Mutational analysis of a minibinder against a Laribacter acetyltransferase

The target was the [ribosomal protein bS18]-alanine N-acetyltransferase from Laribacter.

Target sequence: MSHQLRQARTADIDTLAGMAARSQTGPWSAGQLMDSLKAGHAITVLEQDGHPIGFAVVQIVLDEAELLEIVIDRPYQRHGWARCLLDHLQQQLRQQGVNRLLLEVRAGNLPALSLYRQYGLTEFGRRRGYYPAAGCREDAILMDMPI

Starting minibinder: SEYEELFEALEEAKEALEELADNPDDEGSFRRAQELYDQIKDILRRYEGMSSDDPEVAERLKKAIKGLYRKLRWLWRAVWRNNNDDDRRRRRRQ

Predicted complex (target, then binder):
Amino acid sequence: MSHQLRQARTADIDTLAGMAARSQTGPWSAGQLMDSLKAGHAITVLEQDGHPIGFAVVQIVLDEAELLEIVIDRPYQRHGWARCLLDHLQQQLRQQGVNRLLLEVRAGNLPALSLYRQYGLTEFGRRRGYYPAAGCREDAILMDMPI
Amino acid sequence: SEYEELFEALEEAKEALEELADNPDDEGSFRRAQELYDQIKDILRRYEGMSSDDPEVAERLKKAIKGLYRKLRWLWRAVWRNNNDDDRRRRRRQ
Repeated sequence: MSHQLRQARTADIDTLAGMAARSQTGPWSAGQLMDSLKAGHAITVLEQDGHPIGFAVVQIVLDEAELLEIVIDRPYQRHGWARCLLDHLQQQLRQQGVNRLLLEVRAGNLPALSLYRQYGLTEFGRRRGYYPAAGCREDAILMDMPI
Repeated sequence: SEYEELFEALEEAKEALEELADNPDDEGSFRRAQELYDQIKDILRRYEGMSSDDPEVAERLKKAIKGLYRKLRWLWRAVWRNNNDDDRRRRRRQ
């Protein structure tokens, strides 16, 4: 069983949007993914045996990288692939001179928070009411780690 | 000086970002957000091509550029996600 990372191309956008739609609440649309690609964000696809099973959207600025989105396709969730994708991303980012990975996550997204804490990220800040939510607003937790 | 011109460009980008943040669901916010990304990418390119003998100034520029990108990314998510979700209804109800 082999897996590989590659950069997303325009032709991948519909596939990635479909993956997000079946795997998340409030998924990024195809238009949002295309706009992200045009903005210069790196979109990395994780493949298993030539098939896309996940992707990540990263913005690299100087020696820092921000993880904007990480998706594992629903059939492949809870099999360690998110950690595998993060491991590969960290290696690639370090080779590009990046020494800090950071992200933000909804305070109520307990599974993501658990993943990131176990992976080694720690909270360094919080933005109150950053995310819209049903009938209210939800805090964003800001997390980072050295890489 | 070279760093003064770059700081001025950063201030212009910051002002544009604040204006966009005041009206994130305006019809032109999509285009303005894209233009702002292009503006900041140009600042980053100029910084990367810059030669500077003053490490303290270089660190200030680096921090300013990183800070501006993070603020724009927050706004980008609000502008892009909100334009594709029910956010227009939520904002008008507020």

All structures were modelled, and whether a mutation strengthened, weakened or maintained binding was decided by computation rather than measurement.

1. The first design, K41V, left predicted affinity essentially unchanged. The lysine, in the binder's second helix, had only grazed target A39, and valine made no lasting contact. Elsewhere, binder W74 and R77 lost hydrogen bonds while Y37, K66 and R77 found new contacts, with no net benefit. The starting design remained the incumbent.

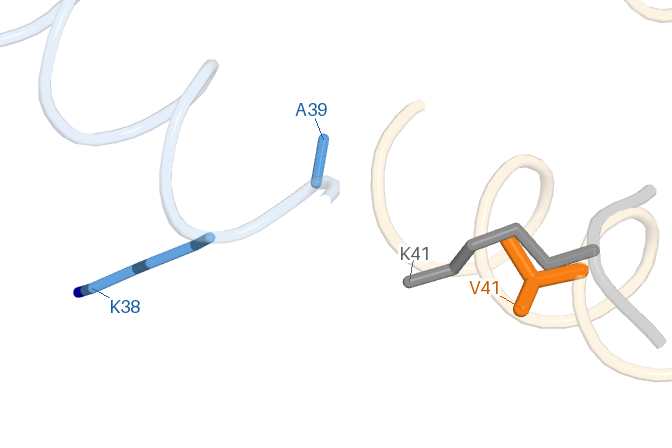
Binder mutation K41V beside target K38 and A39, with the old side chain in gray, the new one in orange and target residues in blue. The close-ups each come from a single predicted structure, whose polar contacts are dashed; the text follows the consensus of the predictions, so the two can differ.

2. Y47F scored level with the incumbent and was not kept. Both rings packed from the second helix against L62, in a target loop. Phenylalanine lacks only the hydroxyl, so the useful part of this tyrosine was probably its nonpolar ring.

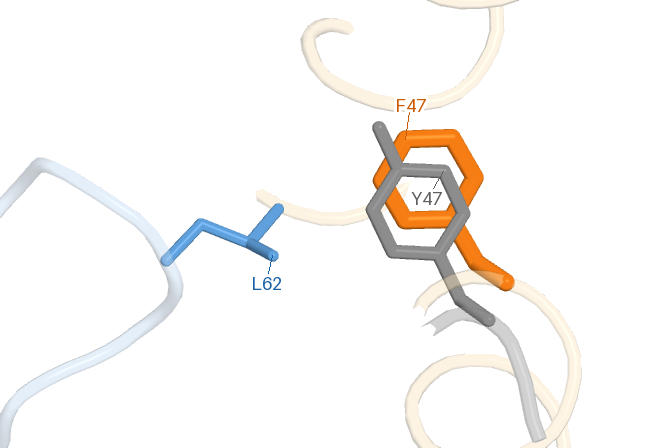
Binder mutation Y47F next to target L62.

3. I65W gave a predicted loss and was rejected. The isoleucine, in the binder's third helix, had lightly touched target V61. The tryptophan variant could not be placed reliably on the target, so its contacts are unknown, though the larger ring may have been hard to accommodate.

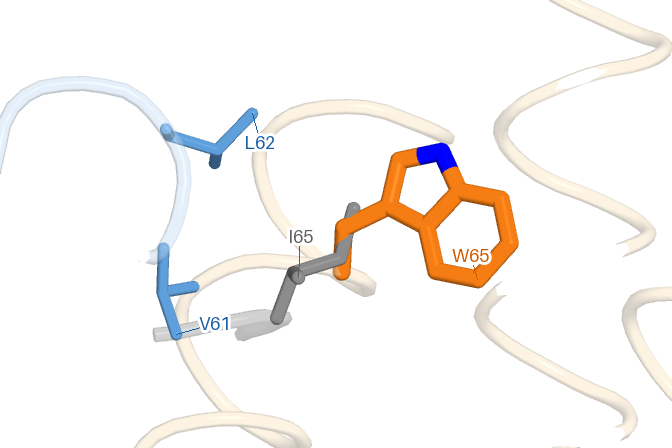
Binder mutation I65W with target V61 and L62.

4. Together, E59R, K62A and R73N produced a large predicted gain. All lay in the third helix, where binder position 59 had no steady contact before or after. K62A gave up a salt bridge to target D63 and most of its packing on L62. Binder R73 had formed salt bridges with target E66 and E104, whereas asparagine hydrogen-bonded to H41 and E66 and packed against Q59, E66 and L68. Binder Y37 also gained packing on target H41, and binder R70 on target L102. A short polar side chain may have fitted this site more closely than arginine, but no single mutation could be credited. All three were carried forward in the new incumbent.

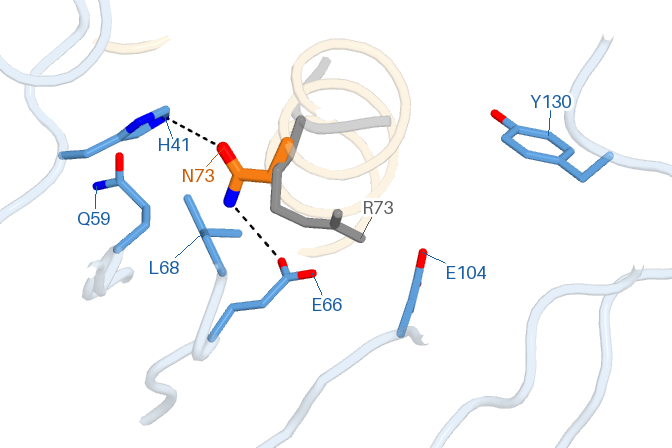
Binder mutation R73N among target H41, Q59, E66, L68, E104 and Y130.

5. Predicted affinity was far lower with A64E, which was discarded. This third-helix alanine had made no steady contact with the target, and the variant had no dependable binding mode. The contacts did not explain the loss; a larger, charged side chain may have disturbed the binder's own packing.

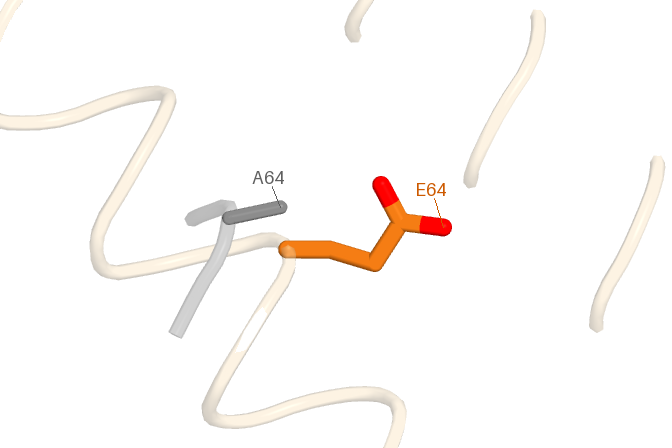
Binder mutation A64E, with the variant laid onto the earlier design's pose and no target residue close enough to draw.

6. The combination of I65T, W74R and R77L scored far below the incumbent and was dropped. In the third helix, I65 had brushed target V61, W74 had packed against E104, R127, Y130 and Y131, and R77 had lain on L68 while hydrogen-bonding to the target backbone. No reliable complex emerged. Leucine cannot make arginine's side-chain hydrogen bonds, and an arginine at binder position 74 might be repelled by target R127, but these possibilities were not separated.

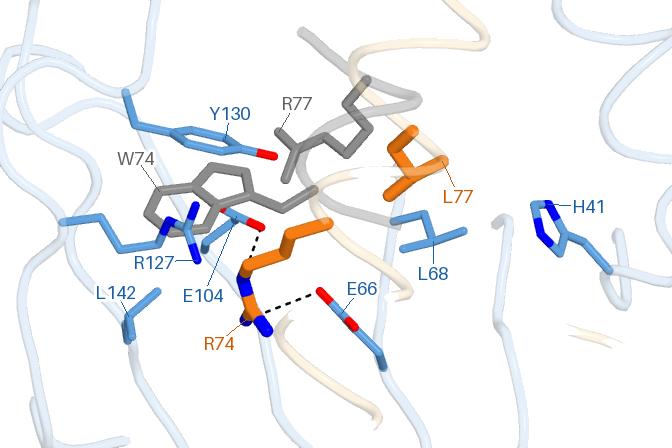
Binder mutations W74R and R77L with target H41, E66, L68, E104, R127, Y130 and L142.

7. K66A caused a large predicted loss and was not retained. From the third helix, the lysine had packed along target V61, L62 and E64 and formed a salt bridge with D63. The alanine variant could not be positioned with confidence. Lysine's hydrocarbon stem and charged tip appeared well suited to this stretch of adjoining nonpolar and acidic residues, and alanine offered neither the reach nor the charge.

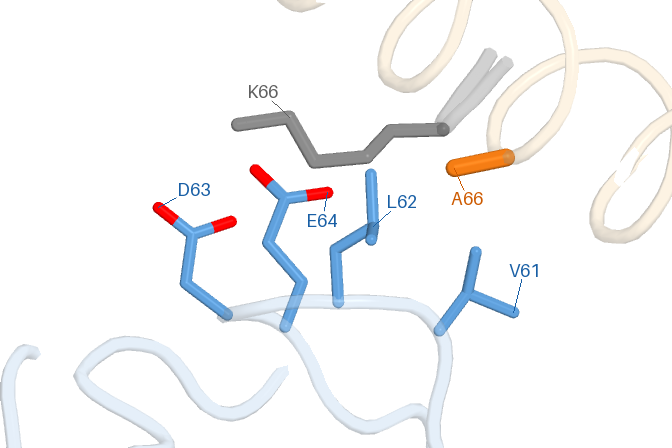
Binder mutation K66A facing target V61, L62, D63 and E64.

8. With E48A, predicted affinity was lower, and the incumbent stood. The second-helix glutamate had barely reached target L62, and alanine had no steady contact. Binder W80 also lost its packing on target D35. These small changes explained the loss only in part.

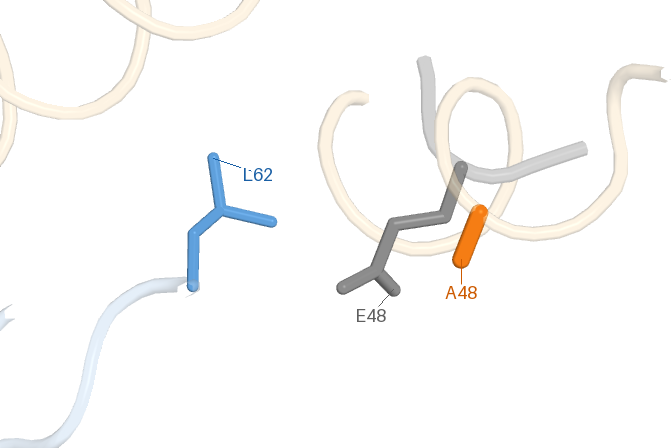
Binder mutation E48A near target L62.

9. D86T made no appreciable difference to predicted binding and was not adopted. Neither side chain at this fourth-helix position engaged the target, consistent with the charge there being dispensable.

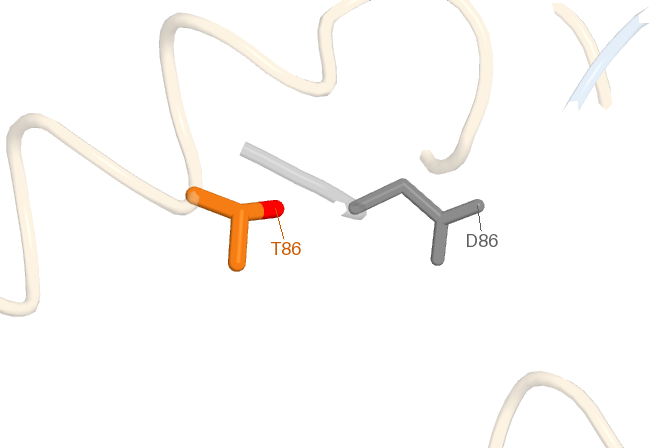
Binder mutation D86T, with the old binder laid onto the new pose and no target residue close enough to draw.

10. A design combining P24L, E48D and A78M scored far below the incumbent and was set aside. Binder P24, in a loop, and A78, in the third helix, had lacked steady target contacts, while E48 had just touched target L62. The variant gave no trustworthy pose. Altered loop geometry, a shorter acid or the added bulk of methionine could each have contributed; the contacts did not identify a cause.

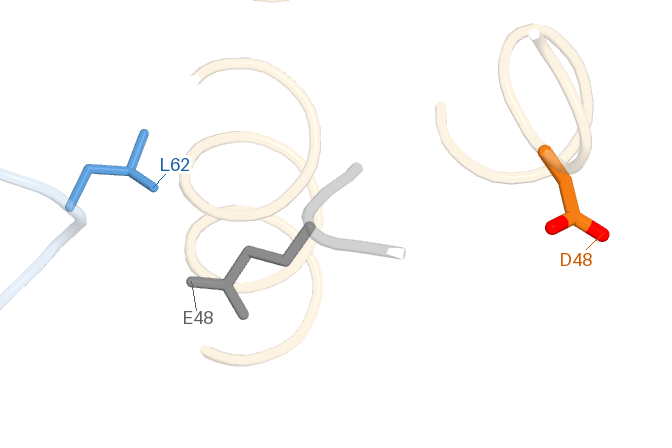
Binder mutation E48D near target L62, with the variant laid onto the earlier design's pose.

11. R81M brought a predicted gain. At the end of the third helix, arginine had only skimmed target T25, G26, Q32 and E69. Methionine packed against target W28 as the binder shifted, although binder W80 lost its packing on target D35. A flexible nonpolar side chain probably suited the indole ring better than a loosely held charge. This design became the incumbent.

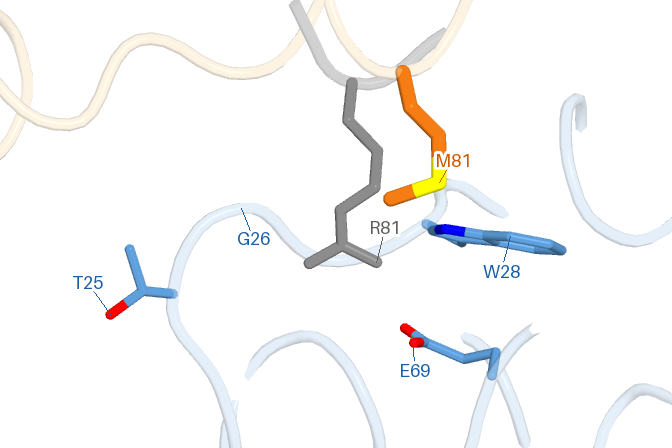
Binder mutation R81M with target T25, G26, W28 and E69.

12. Y37F, W76K and R77K jointly lowered predicted affinity and were not kept. Binder Y37, in the second helix, had packed on target A39 and H41 and hydrogen-bonded to H41; phenylalanine merely brushed Q59. In the third helix, W76 had covered target D35, A39 and H41, whereas lysine held no steady contact. K77 preserved the salt bridge to target E104 but lost arginine's packing and its hydrogen bonds to the target backbone. The binder shifted, and a new hydrogen bond from its N73 to target Q59 did not compensate. Any of these losses could have mattered.

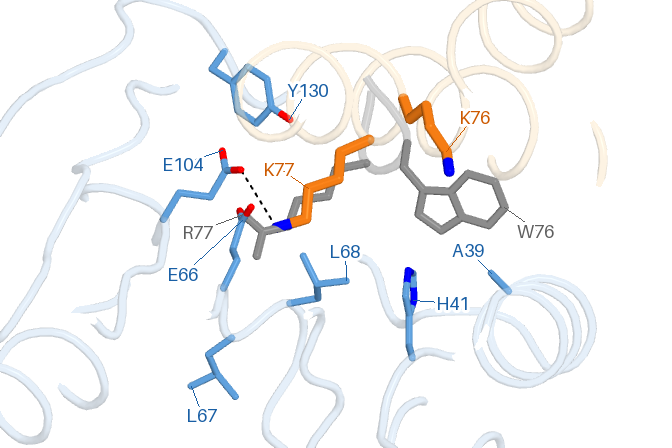
Binder mutations R77K and W76K with target A39, H41, E66, L67, L68, E104 and Y130.

13. E5A scored about the same as the incumbent, which was retained. This first-helix position had no steady target contact with either residue. Binder R77 gained a hydrogen bond to target Y131, without evident benefit.

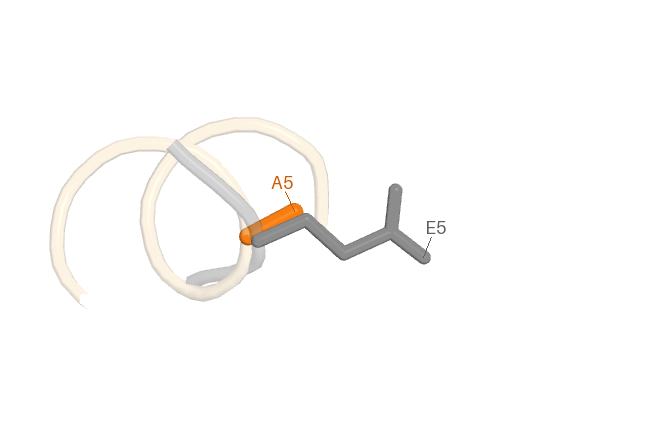
Binder mutation E5A, with no target residue close enough to draw.

14. A large predicted loss followed from L44A, Y47N and W80L, and the design was rejected. Binder L44 and Y47 had both packed on target L62; alanine still did so, but asparagine did not. In the third helix, the backbone hydrogen bond between binder W80 and target Q32 disappeared. The binder moved, its K66 left target V61, and new contacts from binder Q34, E48 and M81 did not make up the difference. Thinner nonpolar cover over target L62 was a plausible contributor, though it was not tested alone.

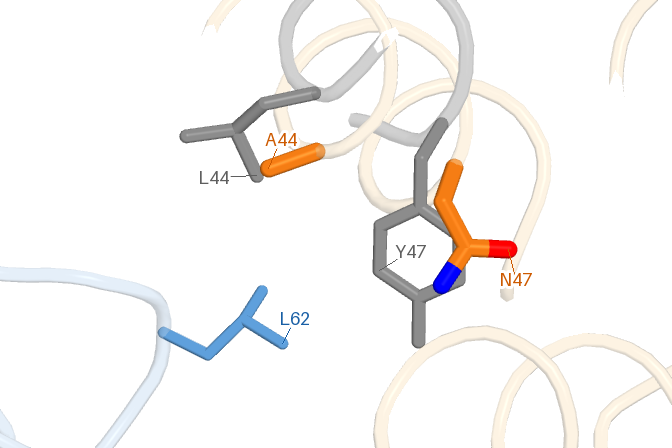
Binder mutations L44A and Y47N beside target L62.

15. The design carrying D38E, Y47E and R90Y scored below the incumbent and was not taken forward. Binder D38, in the second helix, had grazed target K38, a contact that glutamate did not keep. Binder E47 lost the packing on target L62, position 90 in the fourth helix had no steady contact either way, and the pose shifted. Since phenylalanine had been tolerated at position 47, exchanging the ring for a charge was a likely, though unproven, cause.

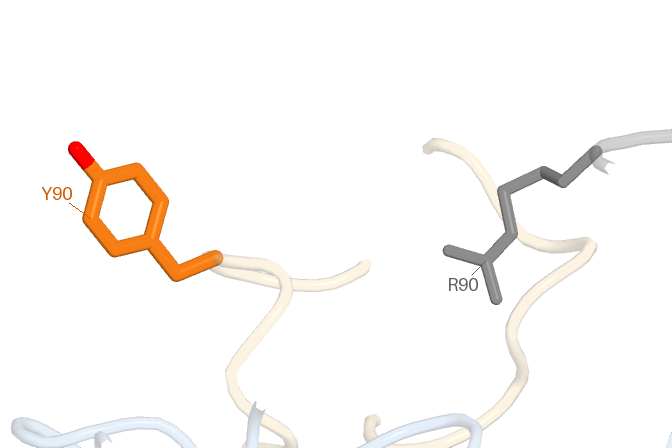
Binder mutation R90Y, with the old binder laid onto the new pose and no target residue close enough to draw.

16. Predicted affinity was much lower for E48I, R77W and N84S together, so none was kept. Binder E48 had lightly touched target L62, and N84, in a loop, had made no steady contact. Binder R77 had packed on target L68 and E104, hydrogen-bonded to the target backbone and formed a salt bridge with E104. No convincing complex was obtained. A rigid, neutral ring could hardly reproduce those interactions, although the other mutations may have shared responsibility.

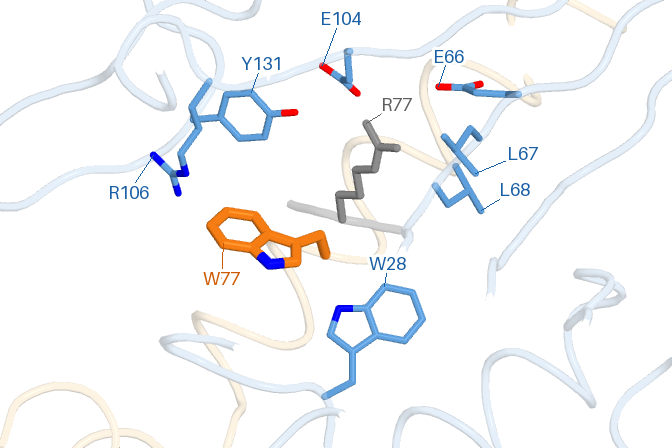
Binder mutation R77W among target W28, E66, L67, L68, E104, R106 and Y131.

17. W74A yielded a large predicted gain. The third-helix tryptophan had hydrogen-bonded to target E104 and packed against E104, R127, Y130 and L142. Alanine kept only the packing on R127 and Y130 and a backbone hydrogen bond to Y130. The binder shifted, however, so that its W76 hydrogen-bonded to target S36, while its N83 packed on target G26 and hydrogen-bonded to the backbone of P27. Despite its contacts, the bulky ring had perhaps prevented the helix from settling into a better position. This design became the incumbent.

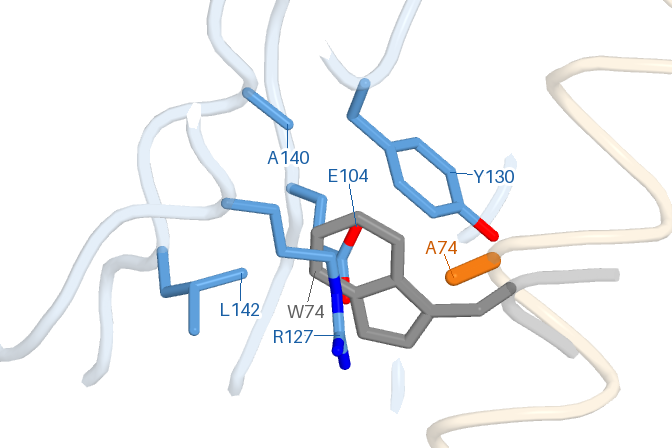
Binder mutation W74A with target E104, R127, Y130, A140 and L142.

18. L75V scored far below the incumbent and was discarded. The backbone hydrogen bond between this third-helix position and target Y130 was lost. Binder W76 also lost its bond to target S36, and M81 its packing on target W28 and Q32, although binder W80 gained packing on Q32. Valine branches close to the backbone and favors helices less than leucine, so it may have altered how the helix lay against the target.

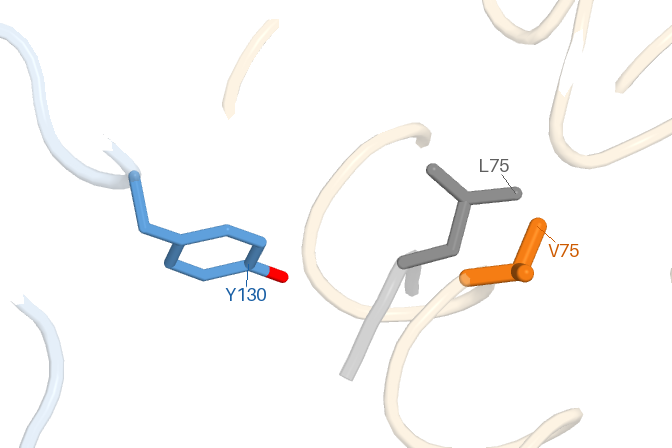
Binder mutation L75V next to target Y130.

Design 17 was the best overall. It carried E59R, K62A, R73N, W74A and R81M, scored far above the starting design and had a confidently predicted interface.

Final minibinder: SEYEELFEALEEAKEALEELADNPDDEGSFRRAQELYDQIKDILRRYEGMSSDDPEVARRLAKAIKGLYRKLNALWRAVWMNNNDDDRRRRRRQ

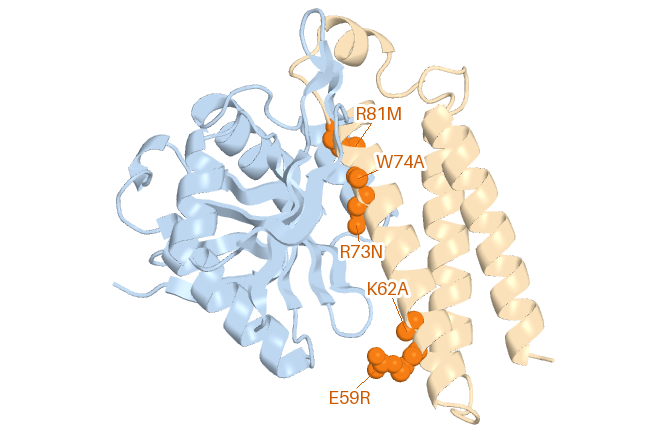
The whole final complex, with the target in pale blue, the binder in pale orange and side chains that differ from the start as orange spheres.

The predictions favored an interface carried mainly by the binder's third helix. Single mutations supported lysine at position 66 along target V61, D63 and E64, a small residue at 74 against target R127 and Y130, leucine over valine at 75, and methionine at 81 against target W28. From the second helix, they supported an aromatic ring at 47 against target L62, with glutamate preferred to alanine at 48.

Combined mutations gave less certain support for asparagine at binder position 73 near target H41 and E66, arginine at 77 against target L68 and E104, and leucine at 44 on target L62. The same applied to binder Y37 and W76 around target A39 and H41. Beyond the third helix, binder asparagines 82 to 84 added hydrogen bonds to target R106, Q32 and the G26–P27 backbone in the final model, although none was tested alone.

The predictions disfavored glutamate at binder position 64, tryptophan at 65 or 74, truncation of K66 and designs that replaced R77 or put a polar, nonaromatic residue at 47. Overall, they favored side chains that let the third helix sit well along the target, even at the cost of individual contacts.